# Fitting a nanobody to ribonuclease H

A lysine on a surface loop of ribonuclease H from Strongyloidea offers a binder both a positive charge and a stretch of backbone for hydrogen bonding. Here a nanobody aimed at this site goes through rounds of substitutions, each compared with the parent sequence, the best design up to that point. Every structure and effect described is computed, and none comes from a binding measurement.

Target: MYVIILKAGYGVYWGSGHTDNTCGPVHGAATNNRGELLAVDVALKQAINKQMGCIIVRTDSQLLMKSMDTYMDTWKRNSWKTSTGGDVKNQDLLRSIDESSRRIHVKFEYVPGHSGDVGNDAADELARRGAQMYRSNGS

Starting nanobody: QVQLVESGGGLVQPGGRLRLSCAASGFPFSYYIMQWYRQSPGTERELVAAIDSDGTETDYGDSVKGRFTISRDNAKTTVYLEMNSLKPEDTATYYCSAEGIPEDYWGRGTQVTVSS

Predicted starting complex, target first:
């Protein structure tokens, strides 16, 4: 089953005018959670390429934060199987994030969505721009 | 134990309306994007509507825009689908779903039949 959510995109915001600010489309099953995971994966790879020792990832997704802080270890112990025995969804991104987390120290912090946080609002705008790239590229 | 239980389906005439409910338990409901899907025999399951964790962002399938409204009540751990101007093409089993990161959770479905 293929389900495409229109305007699916990701955004990574480092600060005003930062050259590593980026956005892009979400490919595959373009869900909101997959867009969040892709943003994390991109940010970690950018930080590793800059040889940073530590990164703080701020997200308005409580599920993402809990998944990274708590549930990841369980999935690794269960050979990437869910409690019902199926394959863990988004494994490609989750495994990539896990590998990057062994190369850089990652801390997750929650920011409430739609709270007026400048960084979260900027990341949301980048994600909307990334979704427009999906439509523009004809993918 | 995760449970999603749909209710409110039934038989309705074209142009009619229905309200579906999905009662959720066994997971931190307020963290999850909630969705309604539907499926007719011989077809693939399709997304009808989605609502983000705090209820401020919604999305709809093209065939239902302007006719259906998704909403949620996090205090009651319930998601709703208001269905107006129903057409025979809306006939399907409607499923409540929680979009997860490792897995989606699914209800057992409720039947909606739009027929003269």
């Amino acid at each position: 089953m293929y389900v495409i959510i229109l305007k699916a995109g990701y955004g990574v915001y480092w600060g005003s005018g930062h050259t590593d600010n980026t956005c892009g489309p979400v490919h595959g099953a373009a869900t909101n959670n997959r867009g969040e995971l892709l943003a994390v994966d991109v940010a970690l790879k950018q930080a590793i390429n800059k040889q940073m020792g530590c990164i703080i990832v701020r997200t308005d997704s409580q599920l993402l934060m809990k998944s990274m802080d708590t549930y990841m270890d369980t999935w690794k112990r269960n050979s990437w199987k869910t409690s019902t025995g199926g394959d863990v969804k988004n494994q490609d991104l989750l495994r990539s994030i896990d590998e990057s987390s062994r190369r850089i120290h990652v801390k997750f912090e929650y920011v409430p969505g739609h709270s007026g946080d400048v960084g979260n609002d900027a990341a949301d705008e980048l994600a909307r721009r990334g979704a427009q790239m999906y439509r523009s590229n004809g993918s | 134990q995760v449970q999603l239980v749909e209710s409110g389906g039934g038989l309705v005439q074209p142009g009619g309306r229905l309200r579906l409910s999905c009662a959720a338990s066994g997971f931190p409901f307020s963290y999850y994007i909630m969705q309604w899907y539907r499926q007719s025999p011989g077809t693939e399951r399709e997304l009808v509507a989605a609502i983000d964790s705090d209820g401020t962002e919604t999305d709809y399938g093209d065939s239902v825009k302007g006719r259906f409204t998704i909403s949620r009540d996090n205090a009651k751990t319930t998601v709703y689908l208001e269905m107006n101007s129903l057409k025979p093409e809306d006939t399907a089993t409607y499923y409540c779903s929680a979009e997860g990161i490792p897995e989606d959770y699914w209800g057992r479905g409720t039947q909606v039949t739009v027929s003269s």

Numbering is sequential along each chain, with no antibody scheme. That lysine is the target's K89, and the nanobody's third binding loop, CDR3, runs alongside it, placing I101 among the target's L63, L64, W75 and L94. CDR1 rests on the helix bearing the target's Q62 and L63, while CDR2 lies near the target's H114. Substitutions always refer to the binder.

## CDR3 and its neighboring loops

Round 1 makes D52L, D59S, G100R and P102V, and ranks far lower. In the parent, G100 hydrogen-bonds through its backbone to the target's N33 and K89, and P102 lies against the target's W75 and V88. The variant cannot be placed reliably. Arginine may be too large for the glycine's spot, and its charge could repel that lysine.

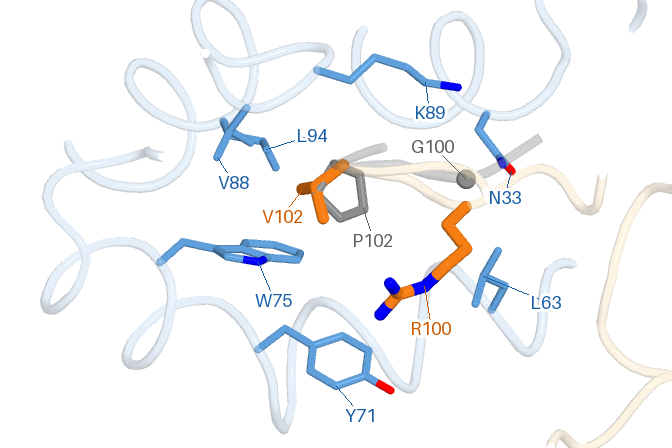
P102V and G100R near the target's N33, W75, V88 and K89, with old side chains gray, new ones orange and target residues blue. The close-ups each come from a single predicted structure, whose polar contacts are dashed; only those that persist from model to model count as bonds in the text.

Round 2, with Y31M, Y32M, D54S and I101Q, is predicted to weaken binding. The binder shifts, with M31 keeping the tyrosine's contacts but M32 only grazing the target's L63. Q101 hydrogen-bonds to the target's K89 backbone and N90, yet loses isoleucine's contacts with N33, L64 and L94. A polar amide probably suits this largely hydrophobic pocket poorly.

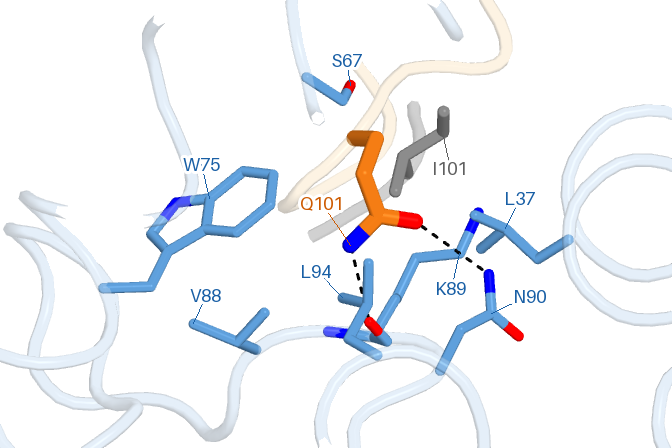
I101Q among the target's W75, K89, N90 and L94.

Pairing I101Q with D104W in round 3 is predicted to be very harmful. No dependable pose emerges. Besides making the pocket residue polar, this pair removes the carboxylate that forms a salt bridge with the target's K89.

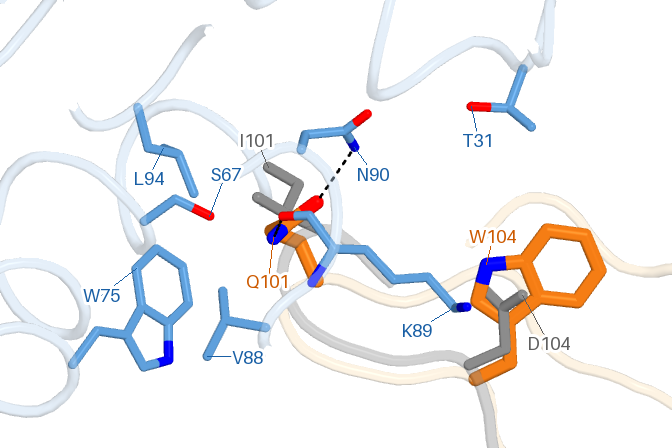
I101Q and D104W with the target's W75, K89 and L94.

Round 4 combines D52S, E57S, E99R and G100A, and ranks much lower. The parent's E99 hydrogen-bonds to the target's T31 and N33. Arginine reverses its charge, and alanine restricts the neighboring backbone. Either could explain why the model finds no convincing complex.

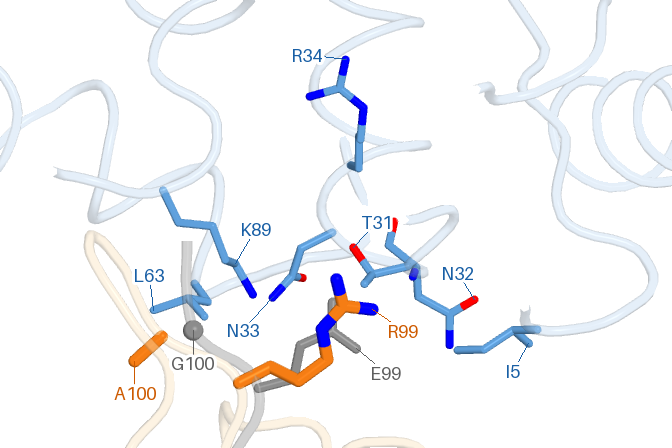
E99R and G100A, overlaid on the parent's pose, near the target's T31, N33 and K89.

In round 5, Y32I and P102L are predicted to weaken binding greatly. The parent's Y32 leans on the target's L63, and its P102 on W75 and V88. Both replacements are hydrophobic, yet the pose becomes uncertain, suggesting that shape matters as well as greasiness.

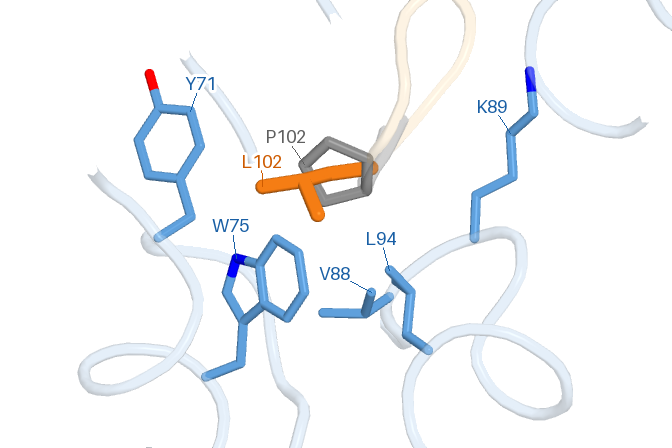
P102L beside the target's W75, V88 and K89.

The round 6 set, Y31T, E57D, I101H and E103Y, ranks far lower. It shortens the side chain resting on the target's Q62 and L63, puts a polar ring in the pocket and enlarges the residue against the target's T82. Without a trustworthy pose, these effects cannot be separated.

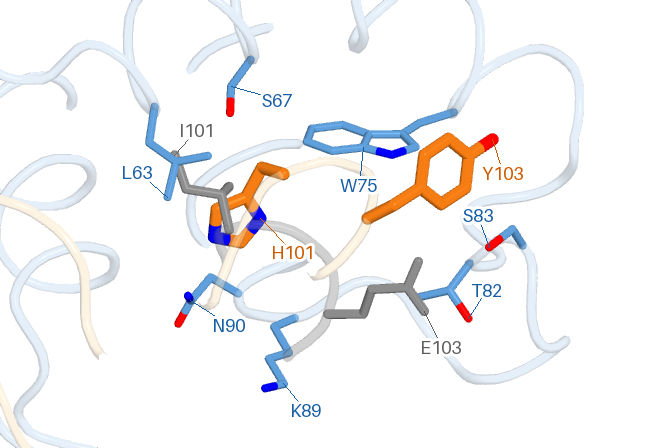
I101H and E103Y near the target's L63, W75 and T82.

## The CDR2 edge and the K89 loop

Round 7 introduces I33T, D54E, E57N and D104K, and is predicted to be very harmful. The parent's I33 touches the target's N32, while D54 and E57 only brush H114 and its surroundings. The variant has no settled placement, perhaps because D104K turns attraction to the target's K89 into repulsion.

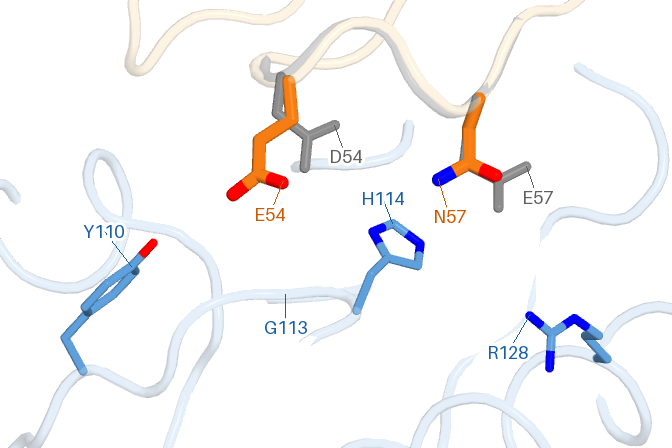
E57N and D54E, overlaid on the parent's pose, near the target's G113, H114 and R128.

Y31K with T56S, in round 8, ranks much lower. Serine retains the kind of hydroxyl with which T56 hydrogen-bonds to the target's H114. Lysine is the larger change, bringing positive charge to the target's Q62 and L63, close to K66, though an unreliable pose leaves the cause open.

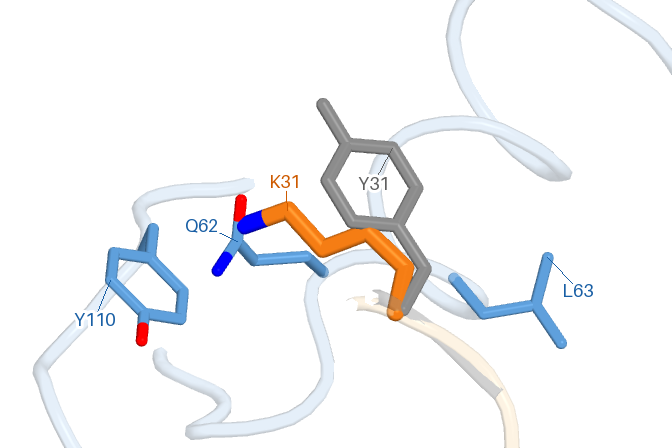
Y31K, overlaid on the parent's pose, beside the target's Q62, L63 and Y110.

Round 9 tries T56L, D59E, E99Q and D104S, with a large predicted weakening of binding. Leucine cannot make threonine's hydrogen bond to the target's H114, and CDR3 loses acidic groups near the target's K89, including its salt-bridge partner. The resulting complex is too uncertain to read.

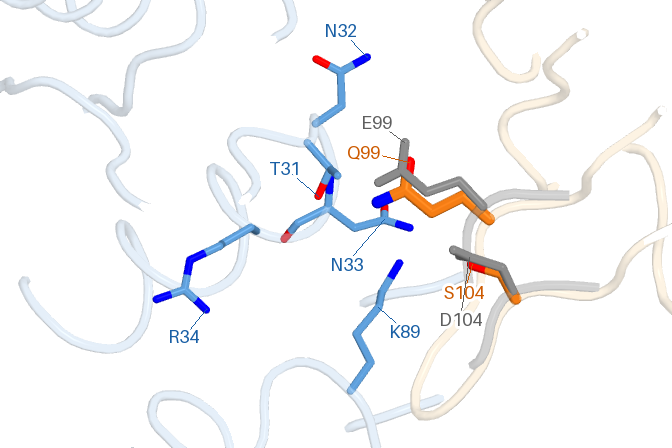
E99Q and D104S, overlaid on the parent's pose, near the target's T31, N33 and K89.

Round 10 makes D54K and P102G, and ranks far higher. G102 gives up proline's contacts with the target's W75 and V88 but keeps the backbone hydrogen bond to K89. K54 merely skims the target's Y110. As the binder shifts, Y31 reaches the target's K66 and I101 reaches L37, while E99 loses part of its hold on N33. Glycine may let CDR3 seat better, although neither substitution is tested alone. This design becomes the parent sequence.

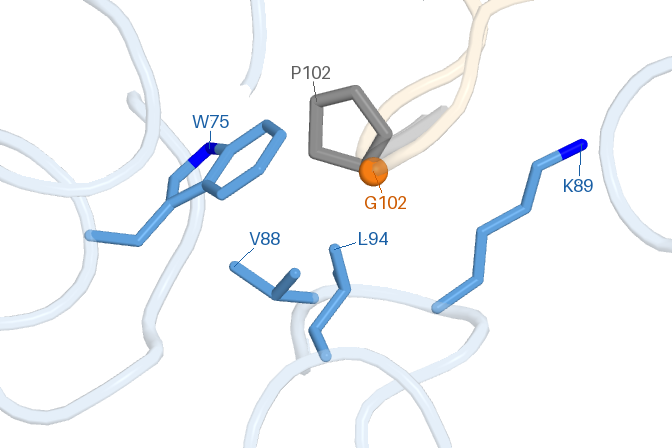
P102G beside the target's W75, V88, K89 and L94.

## The L63 helix and the W75 surface

In round 11, P28D and Y31M are predicted to be harmless, ranking about level with the parent, which is retained. Position 28 stays peripheral, its faint contact moving from the target's Y71 to K66. M31 loses touch with K66 but still covers the target's Q62 and L63, so an aromatic ring seems dispensable there.

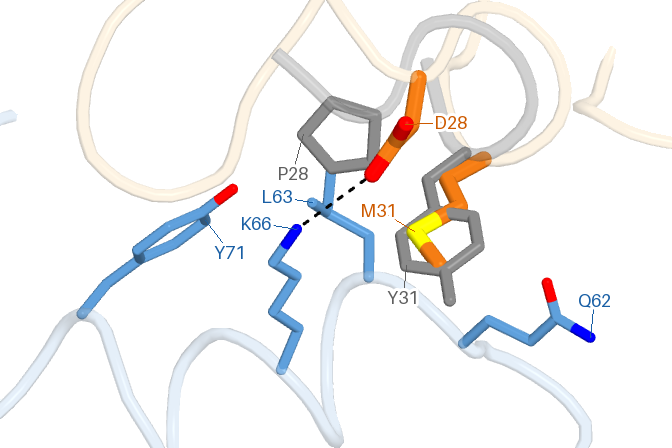
Y31M and P28D near the target's Q62, L63, K66 and Y71.

Y32W and G102K, in round 12, rank far lower. W32 still meets the target's L63, and K102 adds contacts with Y71 and V88 while preserving the backbone bond to K89. The binder shifts, however, and E99 regains its earlier contacts with the target's N33. Restoring a side chain at 102 may undo the seating that glycine allows.

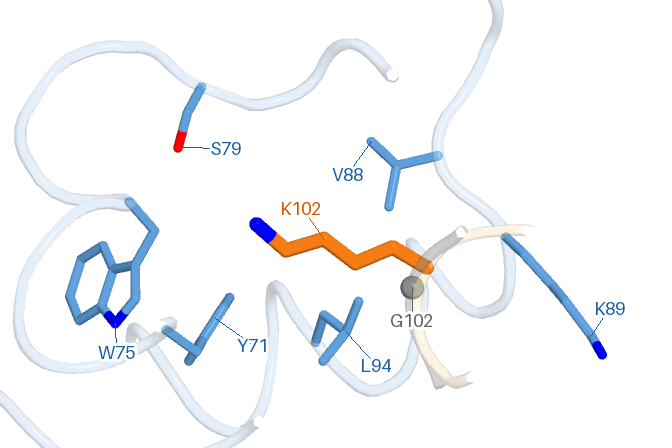
G102K among the target's Y71, W75, V88 and K89.

Round 13 brings Y31W, D59V, E99G and G102I, and is predicted to be strongly harmful. In a shifted pose, W31 adds a hydrogen bond to the target's Q62, V59 meets K7, and I102 lies against W75 and V88. G99 keeps only a backbone bond to the target's N33. The added contacts apparently cannot offset losing the acid at 99, filling position 102, or both.

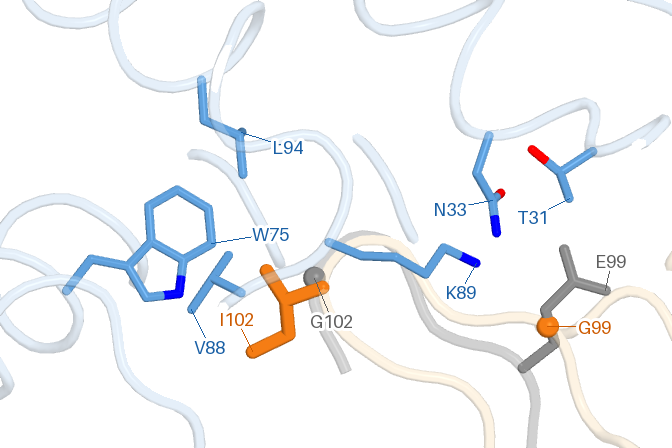
G102I and E99G with the target's T31, N33, W75 and V88.

With Y32A and G100E, round 14 is predicted to weaken binding sharply. Alanine no longer reaches the target's L63. E100 loses glycine's backbone bonds to the target's N33 and K89 and makes only glancing contacts, which suggests that even a charge complementary to lysine cannot replace a close backbone fit.

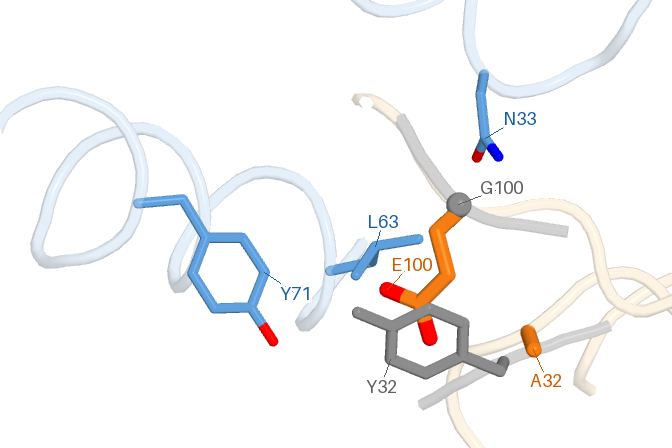
G100E and Y32A near the target's N33, L63 and Y71.

Round 15 makes Y31T and Y32N, and ranks much lower. The binder's new threonine trades the target's L63 and K66 for Y110, and its asparagine hardly reaches L63. The pose moves, giving E57 a salt bridge with the target's R128 but costing E99 a hydrogen bond to the target's N33. Small polar residues seem to cover the leucine poorly.

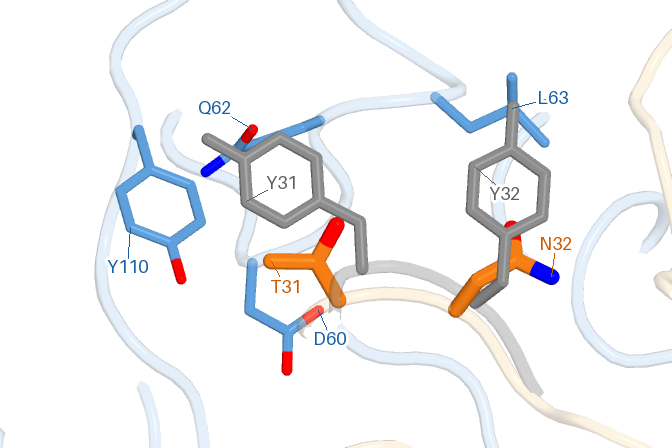
Y31T and Y32N by the target's Q62, L63 and Y110, with the old binder overlaid on the new pose.

## Where CDR1 and CDR3 meet the target

Round 16 combines Y31I, I33P, T56R and E99D, and is predicted to strengthen binding. I31 preserves tyrosine's contacts with the target's Q62, L63 and K66, while P33 and R56 make only marginal contact. The shorter D99 exchanges side-chain hydrogen bonds to the target's T31 and N33 for a salt bridge with K89, and its backbone bonds to N33. Elsewhere, K54 gains a hydrogen bond to the target's Q62, and E103 to the backbone of S83. The salt bridge is a plausible contributor, but all four substitutions are carried forward together into the new parent sequence.

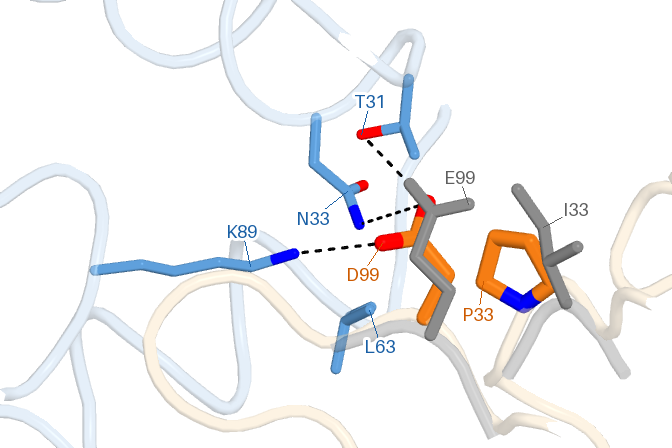
E99D and I33P near the target's T31, N33, L63 and K89.

I31E, Y32W, P33L and E57W, in round 17, rank far lower. E31 forms a salt bridge with the target's K66 but leaves L63, and W32 lacks the hydrogen bond that this parent's Y32 makes to the target's Y71. Although L33 and W57 gain contact with the target's N32, G100 loses its backbone bonds to N33 and K89. Extra bulk at the rim may disturb the center.

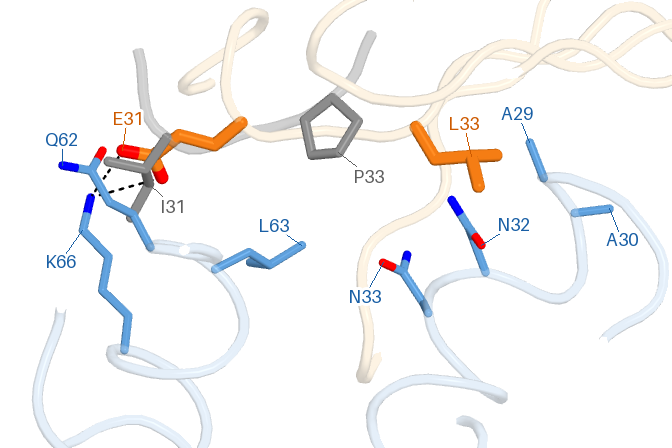
I31E and P33L near the target's N32, Q62, L63 and K66.

Round 18 pairs D59E with G102L and is predicted to be very harmful. The longer E59 loses the salt bridge that this parent's D59 makes with the target's K7. L102 touches the target's W75 and V88, but hydrogen bonds from the binder's K54, G100 and E103 disappear. Again, a side chain at 102 may displace its neighbors.

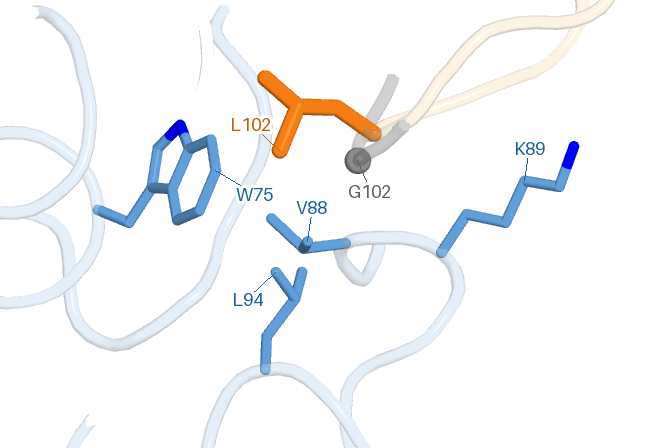
G102L against the target's W75, V88, K89 and L94.

## The whole interface

The best design comes from round 16 and carries Y31I, I33P, D54K, T56R, E99D and P102G. It ranks far higher than the start, and its predicted interface is moderately confident.

Final nanobody: QVQLVESGGGLVQPGGRLRLSCAASGFPFSIYPMQWYRQSPGTERELVAAIDSKGRETDYGDSVKGRFTISRDNAKTTVYLEMNSLKPEDTATYYCSADGIGEDYWGRGTQVTVSS

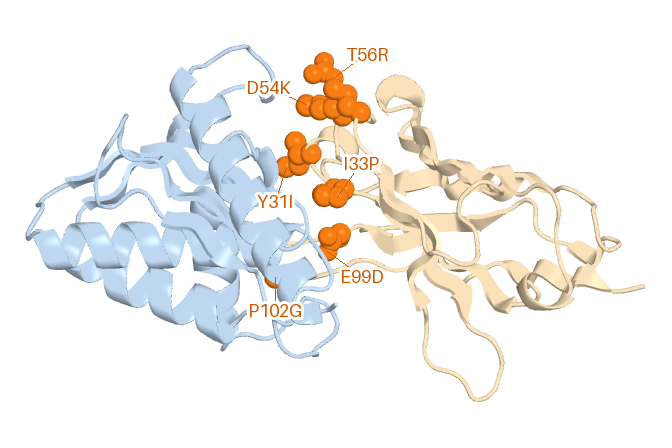
The final complex, with the target pale blue, the binder pale orange and side chains that differ from the start as orange spheres.

Because substitutions are always tested in groups, preferences at single positions remain inferences. The predictions favor a CDR3 that places hydrophobic I101 in the pocket lined by the target's L37, L63, L64 and W75. Glycines at 100 and 102 flank it, bringing the backbone close to the target's N33 and K89. Aspartates at 99 and 104 pair with that lysine, and E103 hydrogen-bonds to the target's S83.

In CDR1, the predictions favor a sizeable nonpolar side chain at 31, such as isoleucine, methionine or tyrosine, over the target's Q62 and L63. They also favor tyrosine at 32, which covers L63 and hydrogen-bonds to the target's Y71. In CDR2, K54 and D59 supply polar links to the target's Q62 and K7, respectively.

The changes to avoid, by these predictions, are added side chains at 100 or 102, polar residues at 101, loss of the acids at 99 and 104, and small polar or charged residues over the target's L63. New contacts seem to be worth little when they disturb the fit of CDR3.